The binder covers a surface of strands and loops on a putative secreted protein from Stegomyia, where two adjacent tryptophans lie among charged, polar and aliphatic side chains. It is an 82-residue minibinder that meets this surface with two helices and the loop between them. All structures and binding effects described here are calculated, and none has been measured.

Target sequence: MLTYAVIGLVTMTVFTTVTGSNYYVPRTKRNWTEAVERCDCYGMQLAVVDTAEKHDAVAQAIKSSAIFSQWWTDVWIGASDILEEGVFRWQSTGETLNYTNWKAGQPNNYDGEEHCVHLQYISMVGFKWNDDQCSKKKYFICEKVCQSTQIVNNELGERRIRY

Starting binder: MEELKRELRRALDSLKAWKQYLVMYRGLLARVRNNDGIDPDDKREIIDSIREEMATTEREIVRVKRYIVELRRRIAEARAAQ

Predicted complex (target, then binder):
């Protein structure tokens, strides 16, 4: 007869009312690739702004941060055309953009260089998307990777269960 | 021929957008310079950002103007070959 240690399935409930900590805006400027790496080091990702709701949440997080200027603020987000010139994709998912909020006349690729996407806040205009050389140093915004369930301690003997 | 005309239209629209942004940046630069309420280190950084964007915008305007001239020349040549 096999004796089991009781292993509880620990579920992490997603609390939609606690979203203020979903974003981190470090006080340092990095080029785009470094920004991706820095967010990864925090256990986060460079923000994916693929809905209007996320755009508003990201905008609010930037406005509440120490780096925000009501005159002019540039912040990297997680899209680039590095993998295929002229085709912007989200770094973390590899998906092409469907939701966008480009500044008029953007994106452009007249110089043929690799371009990365940033939010640009300009006084009296608000936030719009712009593309710029990925080598430029800008502030950046990380977002949490959403997790709804986490199983702990189920390696202590038997599995458990996927229940 | 129709692709050249579409590209010309896109280039003209782009030029208009770049010129409008340049005017706005010049106005913003003046307002920031004249605002003594901005922390001096922040002001310098903001001015540098605006100036960098203006320089990029000026280069793009020159590039797009040259491209428009070339597109018009190619359209004229294509019409003469008909």
């Amino acid at each position: 007869m096999l004796t089991y240690a009781v292993i509880g399935l620990v579920t992490m409930t997603v609390f939609t009312t606690v979203t203020g900590s979903n974003y981190y805006v470090p006080r340092t400027k990095r080029n785009w690739t470094e920004a991706v790496e820095r967010c990864d080091c925090y256990g986060m990702q460079l923000a994916v702004v693929d809905t209007a709701e996320k755009h508003d949440a990201v905008a609010q997080a930037i406005k509440s941060s120490a780096i925000f200027s009501q005159w002019w603020t540039d912040v990297w987000i997680g899209a680039s055309d590095i993998l295929e010139e002229g085709v912007f994709r989200w770094q973390s998912t590899g998906e092409t953009l469907n939701y966008t909020n480009w500044k008029a006349g953007q994106p452009n690729n007249y110089d043929g260089e690799e371009h990365c996407v940033h939010l640009q806040y300009i006084s009296m205009v608000g936030f719009k998307w712009n593309d710029d050389q990925c080598s430029k140093k800008k502030y950046f915004i990380c977002e949490k990777v959403c997790q709804s369930t986490q199983i702990v301690n189920n390696e202590l003997g038997e599995r458990r269960i996927r229940y | 021929m129709e692709e050249l005309k579409r590209e010309l239209r896109r280039a003209l629209d782009s030029l208009k957008a770049w010129k409008q942004y340049l005017v706005m940046y010049r106005g913003l630069l003046a307002r920031v310079r004249n605002n003594d309420g901005i922390d001096p280190d922040d002001k310098r950084e903001i001015i540098d950002s605006i100036r960098e964007e203006m320089a990029t915008t000026e280069r793009e305007i020159v590039r797009v103007k040259r491209y428009i001239v070339e597109l018009r020349r190619r359209i004229a040549e294509a019409r003469a070959a008909q």

Each mutant is built on, and compared with, the current lead, initially the starting binder. Residues belong to the binder unless assigned to the target.

## Mutant I38K+E52W

Loop residue I38 rests on target W71, and E52 in helix 2 forms a salt bridge with target K136. Predicted affinity is far lower once both are replaced. The mutant cannot be placed reliably on the target, so its contacts are unknown, though either a charge beside the tryptophan or the loss of an ion pair could be responsible.

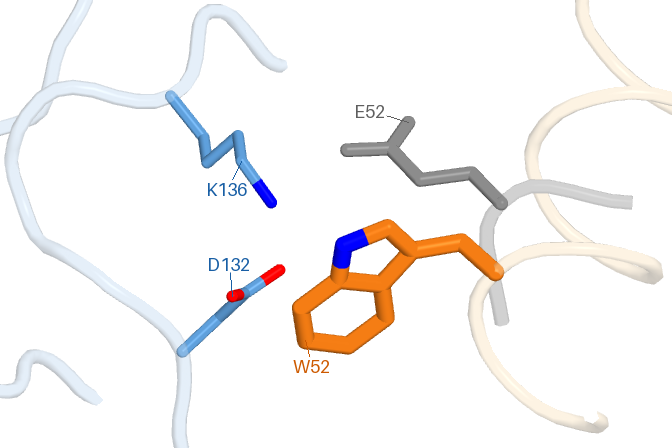
E52W near target D132 and K136, with the old side chain gray, the new one orange and target residues blue. Throughout, dashed lines are the polar contacts of just the one model drawn; the text follows the consensus of the predictions, so the two can differ.

## Mutant L28I+E52D

L28 in helix 1 lies against target W71 and W72, while E52 pairs with target K136. These conservative substitutions are predicted to improve binding, and the mutant becomes the current lead. I28 only grazes the target, and the shorter D52 keeps the salt bridge despite lying near target D132. Elsewhere, R31 meets target W71 and E45 gains a hydrogen bond to target Y139, so the benefit may be indirect.

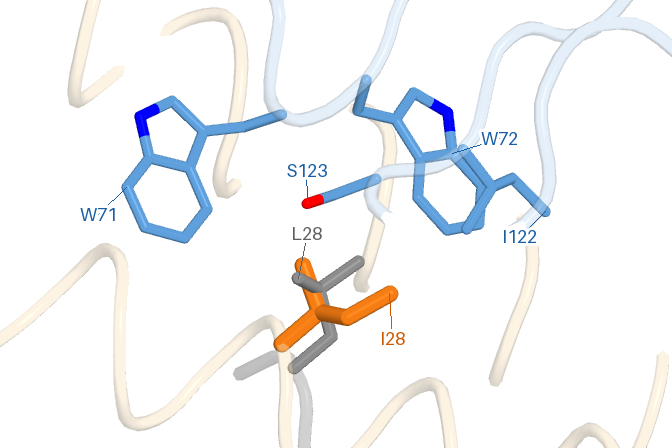
L28I beside target W71, W72, I122 and S123.

## Mutant I28V+S49N

I28 lightly touches target W71, I122 and S123, and S49 in helix 2 skims target W72 and D74. By the model, this mutant is much less likely to bind. V28 settles against target I122, S123 and M124, and N49 against target W72, but M24 loses target I122 and Y25 loses target W72. The new contacts may displace more useful ones.

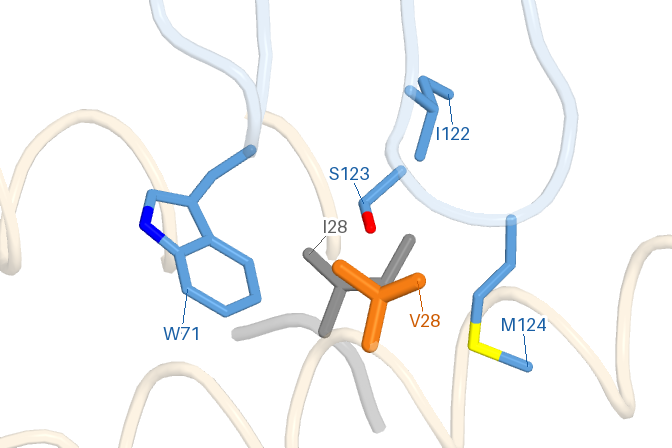
I28V with target W71, I122, S123 and M124.

## Mutant Y21A+E53G

Y21 in helix 1 covers target K103 and A104. E53 in helix 2 lies on target W72, pairs with target K103 and hydrogen-bonds to target Q120 and N130. Truncating both is predicted to impair binding. A21 has no lasting contact and G53 hardly reaches the tryptophan. Loss of the polar network is a plausible cause, as is glycine's poor helix propensity, but neither substitution is isolated.

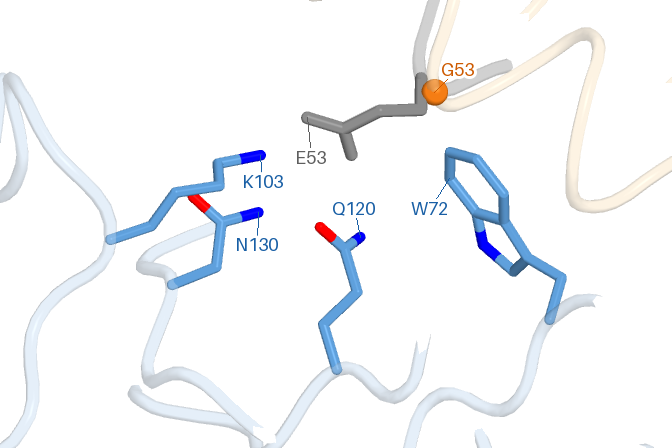
E53G facing target W72, K103, Q120 and N130.

## Mutant I46F+E60H

In helix 2, I46 brushes target S69, W71 and W72, and E60 hydrogen-bonds to target N108. The predicted effect is strongly negative. F46 presses on target S69 and W71, H60 gives up the hydrogen bond, and E45 loses its own to target Y139. The bulky phenyl ring may disturb its neighbor, although the histidine could also be at fault.

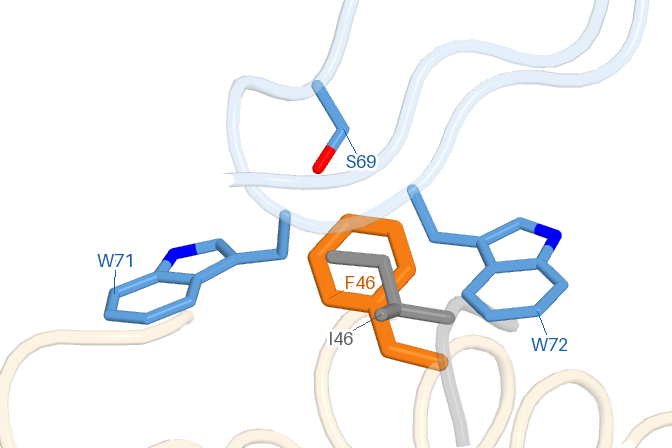
I46F next to target S69, W71 and W72.

## Mutant E45D

E45 in helix 2 lies along target K29 and Y139, making a salt bridge and a hydrogen bond, respectively. Shortening it leaves predicted affinity about the same, and the current lead stands. D45 retains only the salt bridge, which suggests that the tyrosine contact is dispensable.

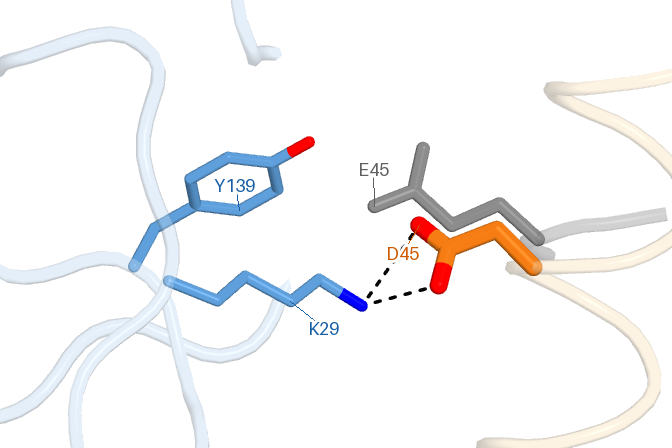
E45D with target K29 and Y139.

## Mutant W18Y

W18 in helix 1 sits against G105 in a target loop. Tyrosine here is predicted to improve binding and is carried forward. Y18 preserves the packing and adds a hydrogen bond to that glycine's backbone. Because glycine leaves the main chain accessible, a ring tipped with a hydroxyl probably suits this spot.

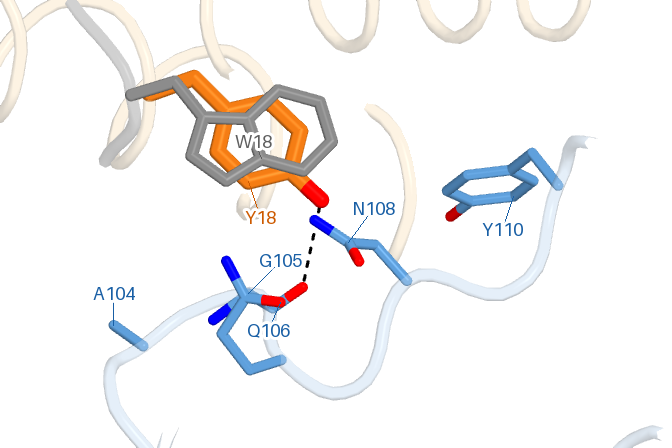
W18Y along target A104, G105, Q106, N108 and Y110.

## Mutant S14M+Y21E

S14 in helix 1 scarcely reaches target G105, whereas Y21 covers target K103 and A104 and hydrogen-bonds to the latter's backbone. Predicted affinity falls sharply. M14 finds no stable partner, E21 keeps only glancing contact, and A17 parts from target A104. Weaker packing on this loop may contribute, but the two substitutions cannot be separated.

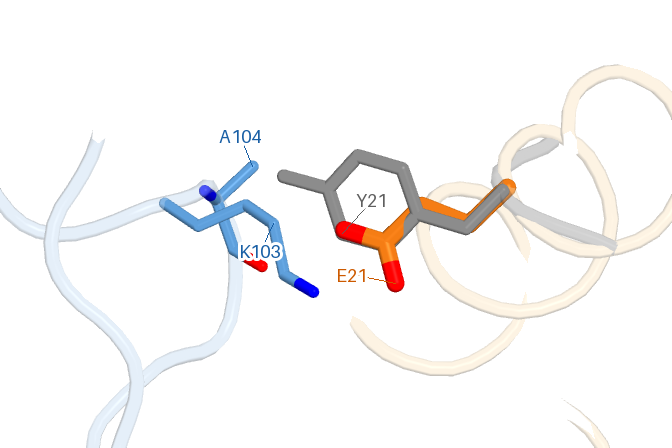
Y21E beside target K103 and A104.

## Mutant Y25S+V32M

In helix 1, Y25 leans on target W72 and hydrogen-bonds to target K103, while V32 touches target W71. The pair is predicted to impair binding severely. M32 maintains its contact, but S25 barely reaches the target, and E53 loses its bond to target Q120. Removal of the aromatic ring seems the likelier cause, though it is not tested alone.

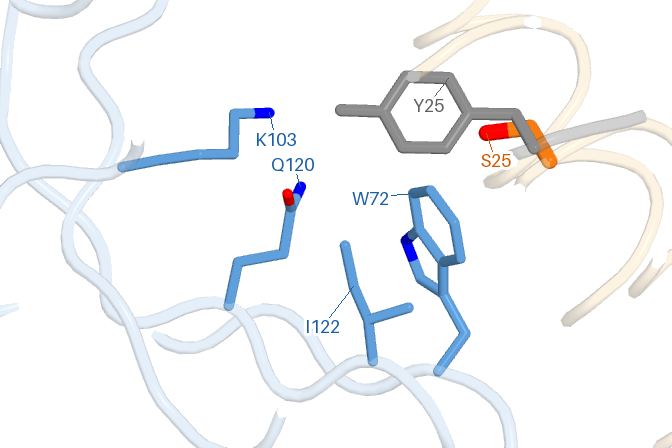
Y25S near target W72, K103, Q120 and I122.

## Mutant Y21D+I28L

Y21 lies over target K103 and A104, and I28 skirts target W71, I122 and S123. The predicted effect is roughly neutral, and neither substitution is kept. D21 loses most of the tyrosine's contacts, while L28 regains both target tryptophans. Either the changes offset each other or the ring at position 21 is not essential.

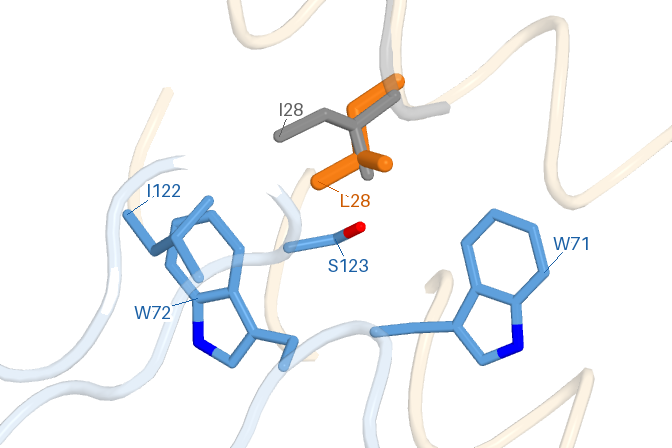
I28L among target W71, W72, I122 and S123.

## Mutant D52L+R59M

D52 pairs with target K136 but lies near the like-charged target D132, and R59 in helix 2 sits close to that same lysine. With both charges removed, the binder is less likely to bind, by the model. L52 touches the lysine and M59 makes no steady contact. The salt bridge may be worth more than relief from the two repulsions.

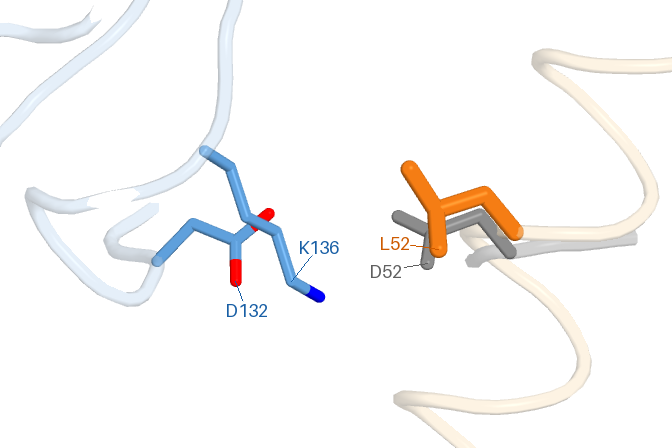
D52L with target D132 and K136.

## Mutant E53N+R63H

E53 engages target W72, K103, Q120 and N130. Farther along helix 2, R63 rests on target Y110 and pairs with target D111. Predicted affinity hardly moves, so the current lead is retained. N53 keeps only the tryptophan contact and H63 only the tyrosine, while Y25 gains target I122. The contacts do not explain why losing two salt bridges costs so little.

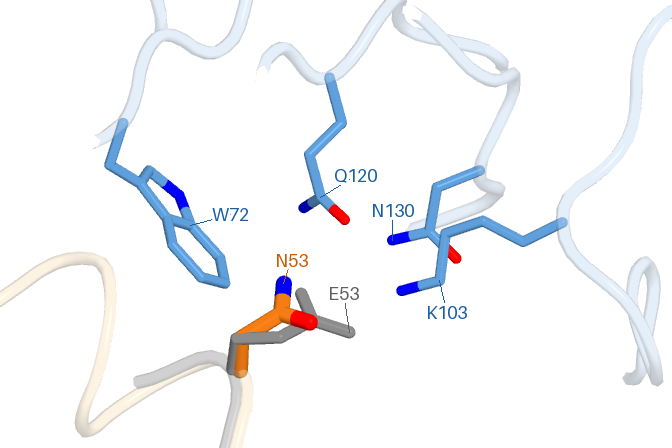
E53N opposite target W72, K103, Q120 and N130.

## Mutant I28L

I28, in marginal contact with target W71, I122 and S123, now reverts to leucine alone. By the model, binding is about equally likely, and isoleucine stays. L28 again lies on both tryptophans, to no evident advantage. This suggests that E52D drove the earlier gain, and that Y21D was tolerated without help from leucine.

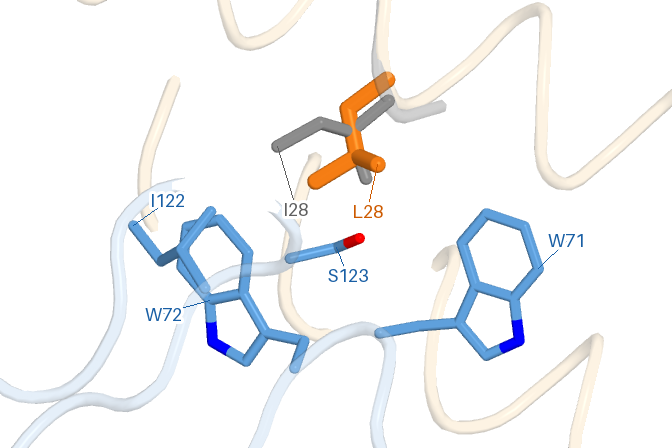
I28L beside target W71, W72, I122 and S123.

## Mutant I47M+E60R

I47 in helix 2 has no persistent target contact, and E60 hydrogen-bonds to target N108. Predicted affinity is higher, and both substitutions enter the current lead. R60 forms a salt bridge with target D131 and hydrogen-bonds to its backbone and to target Q106 and N130. Since M47 remains off the interface, arginine's reach, charge and multiple donors probably account for the gain.

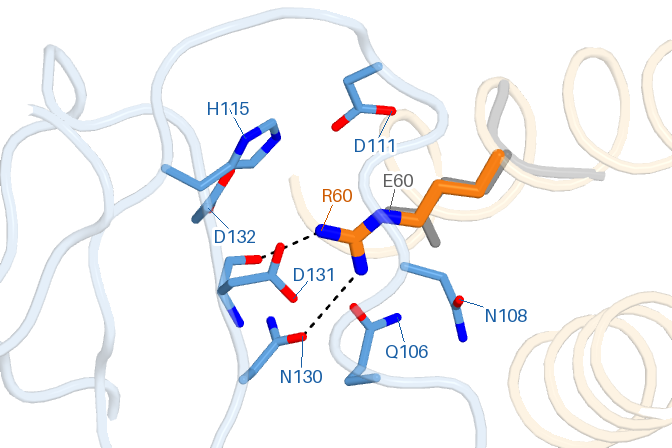
E60R among target Q106, N108, N130 and D131.

## Mutant E53L

E53 combines packing on target W72 with polar links to target K103, Q120 and N130. Leucine has a large negative effect on predicted binding. L53 still touches the tryptophan but makes none of those links, and it probably covers polar groups without replacing the water they lose. The tolerated asparagine, being polar, might avoid that penalty.

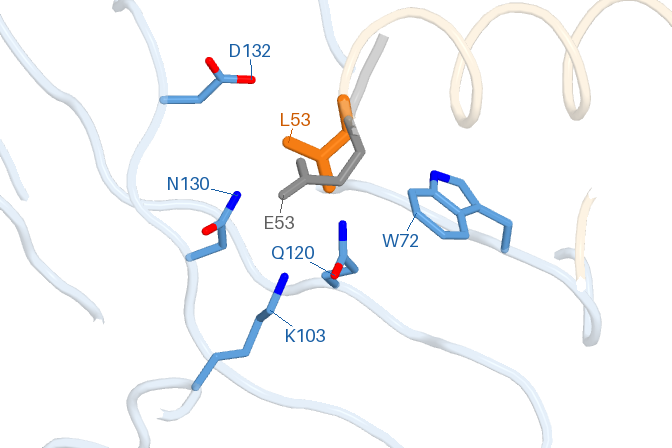
E53L near target W72, K103, Q120, N130 and D132.

## Mutant I38L+E53D

I38 contacts target W71, and E53 holds its polar network beside target W72. Predicted binding is essentially unchanged, and the pair is not adopted. L38 preserves the loop contact, while D53 keeps target W72, K103 and Q120 but not N130. Both replacements appear to conserve enough of the original chemistry.

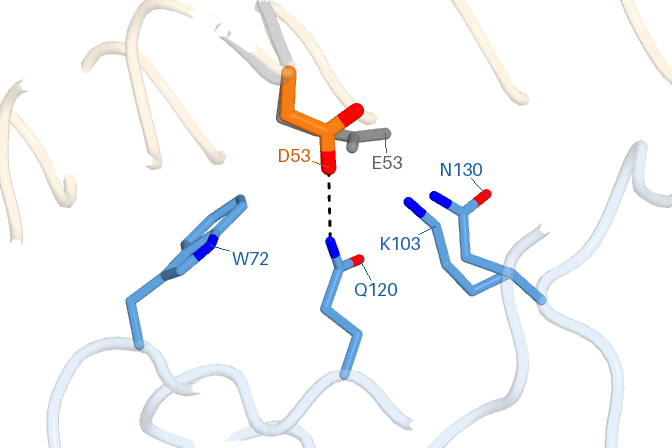
E53D facing target W72, K103, Q120 and N130.

## Mutant Y18E+E45D

Y18 lies on target G105 and hydrogen-bonds to its backbone and to target Q106, while E45 engages target K29 and Y139. Together the substitutions are predicted to impair binding. E18 bonds to target Q106 and N108 but leaves the glycine, and D45 keeps its salt bridge. As E45D alone was neutral in an earlier lead, losing the tyrosine is the likelier cause.

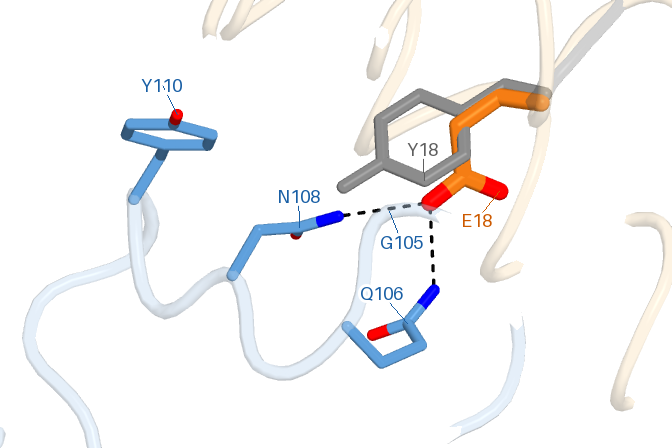
Y18E along target G105, Q106, N108 and Y110.

## The final design

The best design overall is the lead produced by I47M+E60R. It carries W18Y+L28I+I47M+E52D+E60R relative to the start, with far higher predicted affinity and a confidently modelled interface.

Final sequence: MEELKRELRRALDSLKAYKQYLVMYRGILARVRNNDGIDPDDKREIMDSIRDEMATTERRIVRVKRYIVELRRRIAEARAAQ

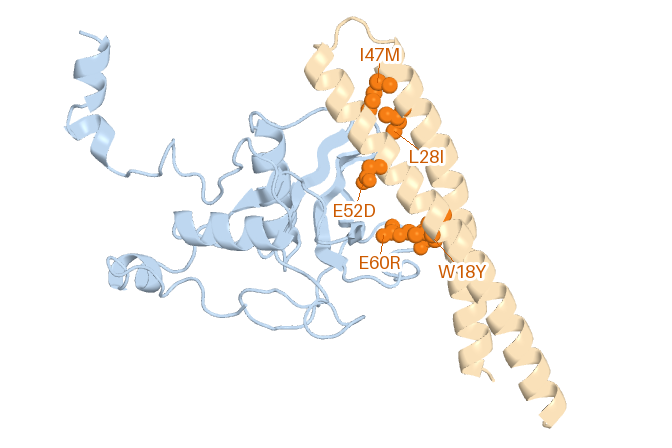
The final complex, with the target pale blue, the binder pale orange and side chains that differ from the start as orange spheres.

The predictions favor a binder that covers target W71 and W72 with hydrophobic groups, supplied here by Y25, V32, I38, I46 and I50, with either leucine or isoleucine at 28. Around this patch they favor matched polar partners: tyrosine at 18 for the backbone of target G105, an acid at 45 for target K29, aspartate at 52 for target K136 and arginine at 60 for target D131. Position 53 is best kept polar, and glutamate, aspartate and asparagine all appear acceptable. Evidence for needing tyrosine at 21 is mixed.

The clearest choice to avoid is leucine at 53. Paired substitutions also argue, less firmly, against removing the rings at 18 and 25, making 52 hydrophobic, placing a charge at 38 or adding bulk at 46 and 49 beside the target's tryptophans.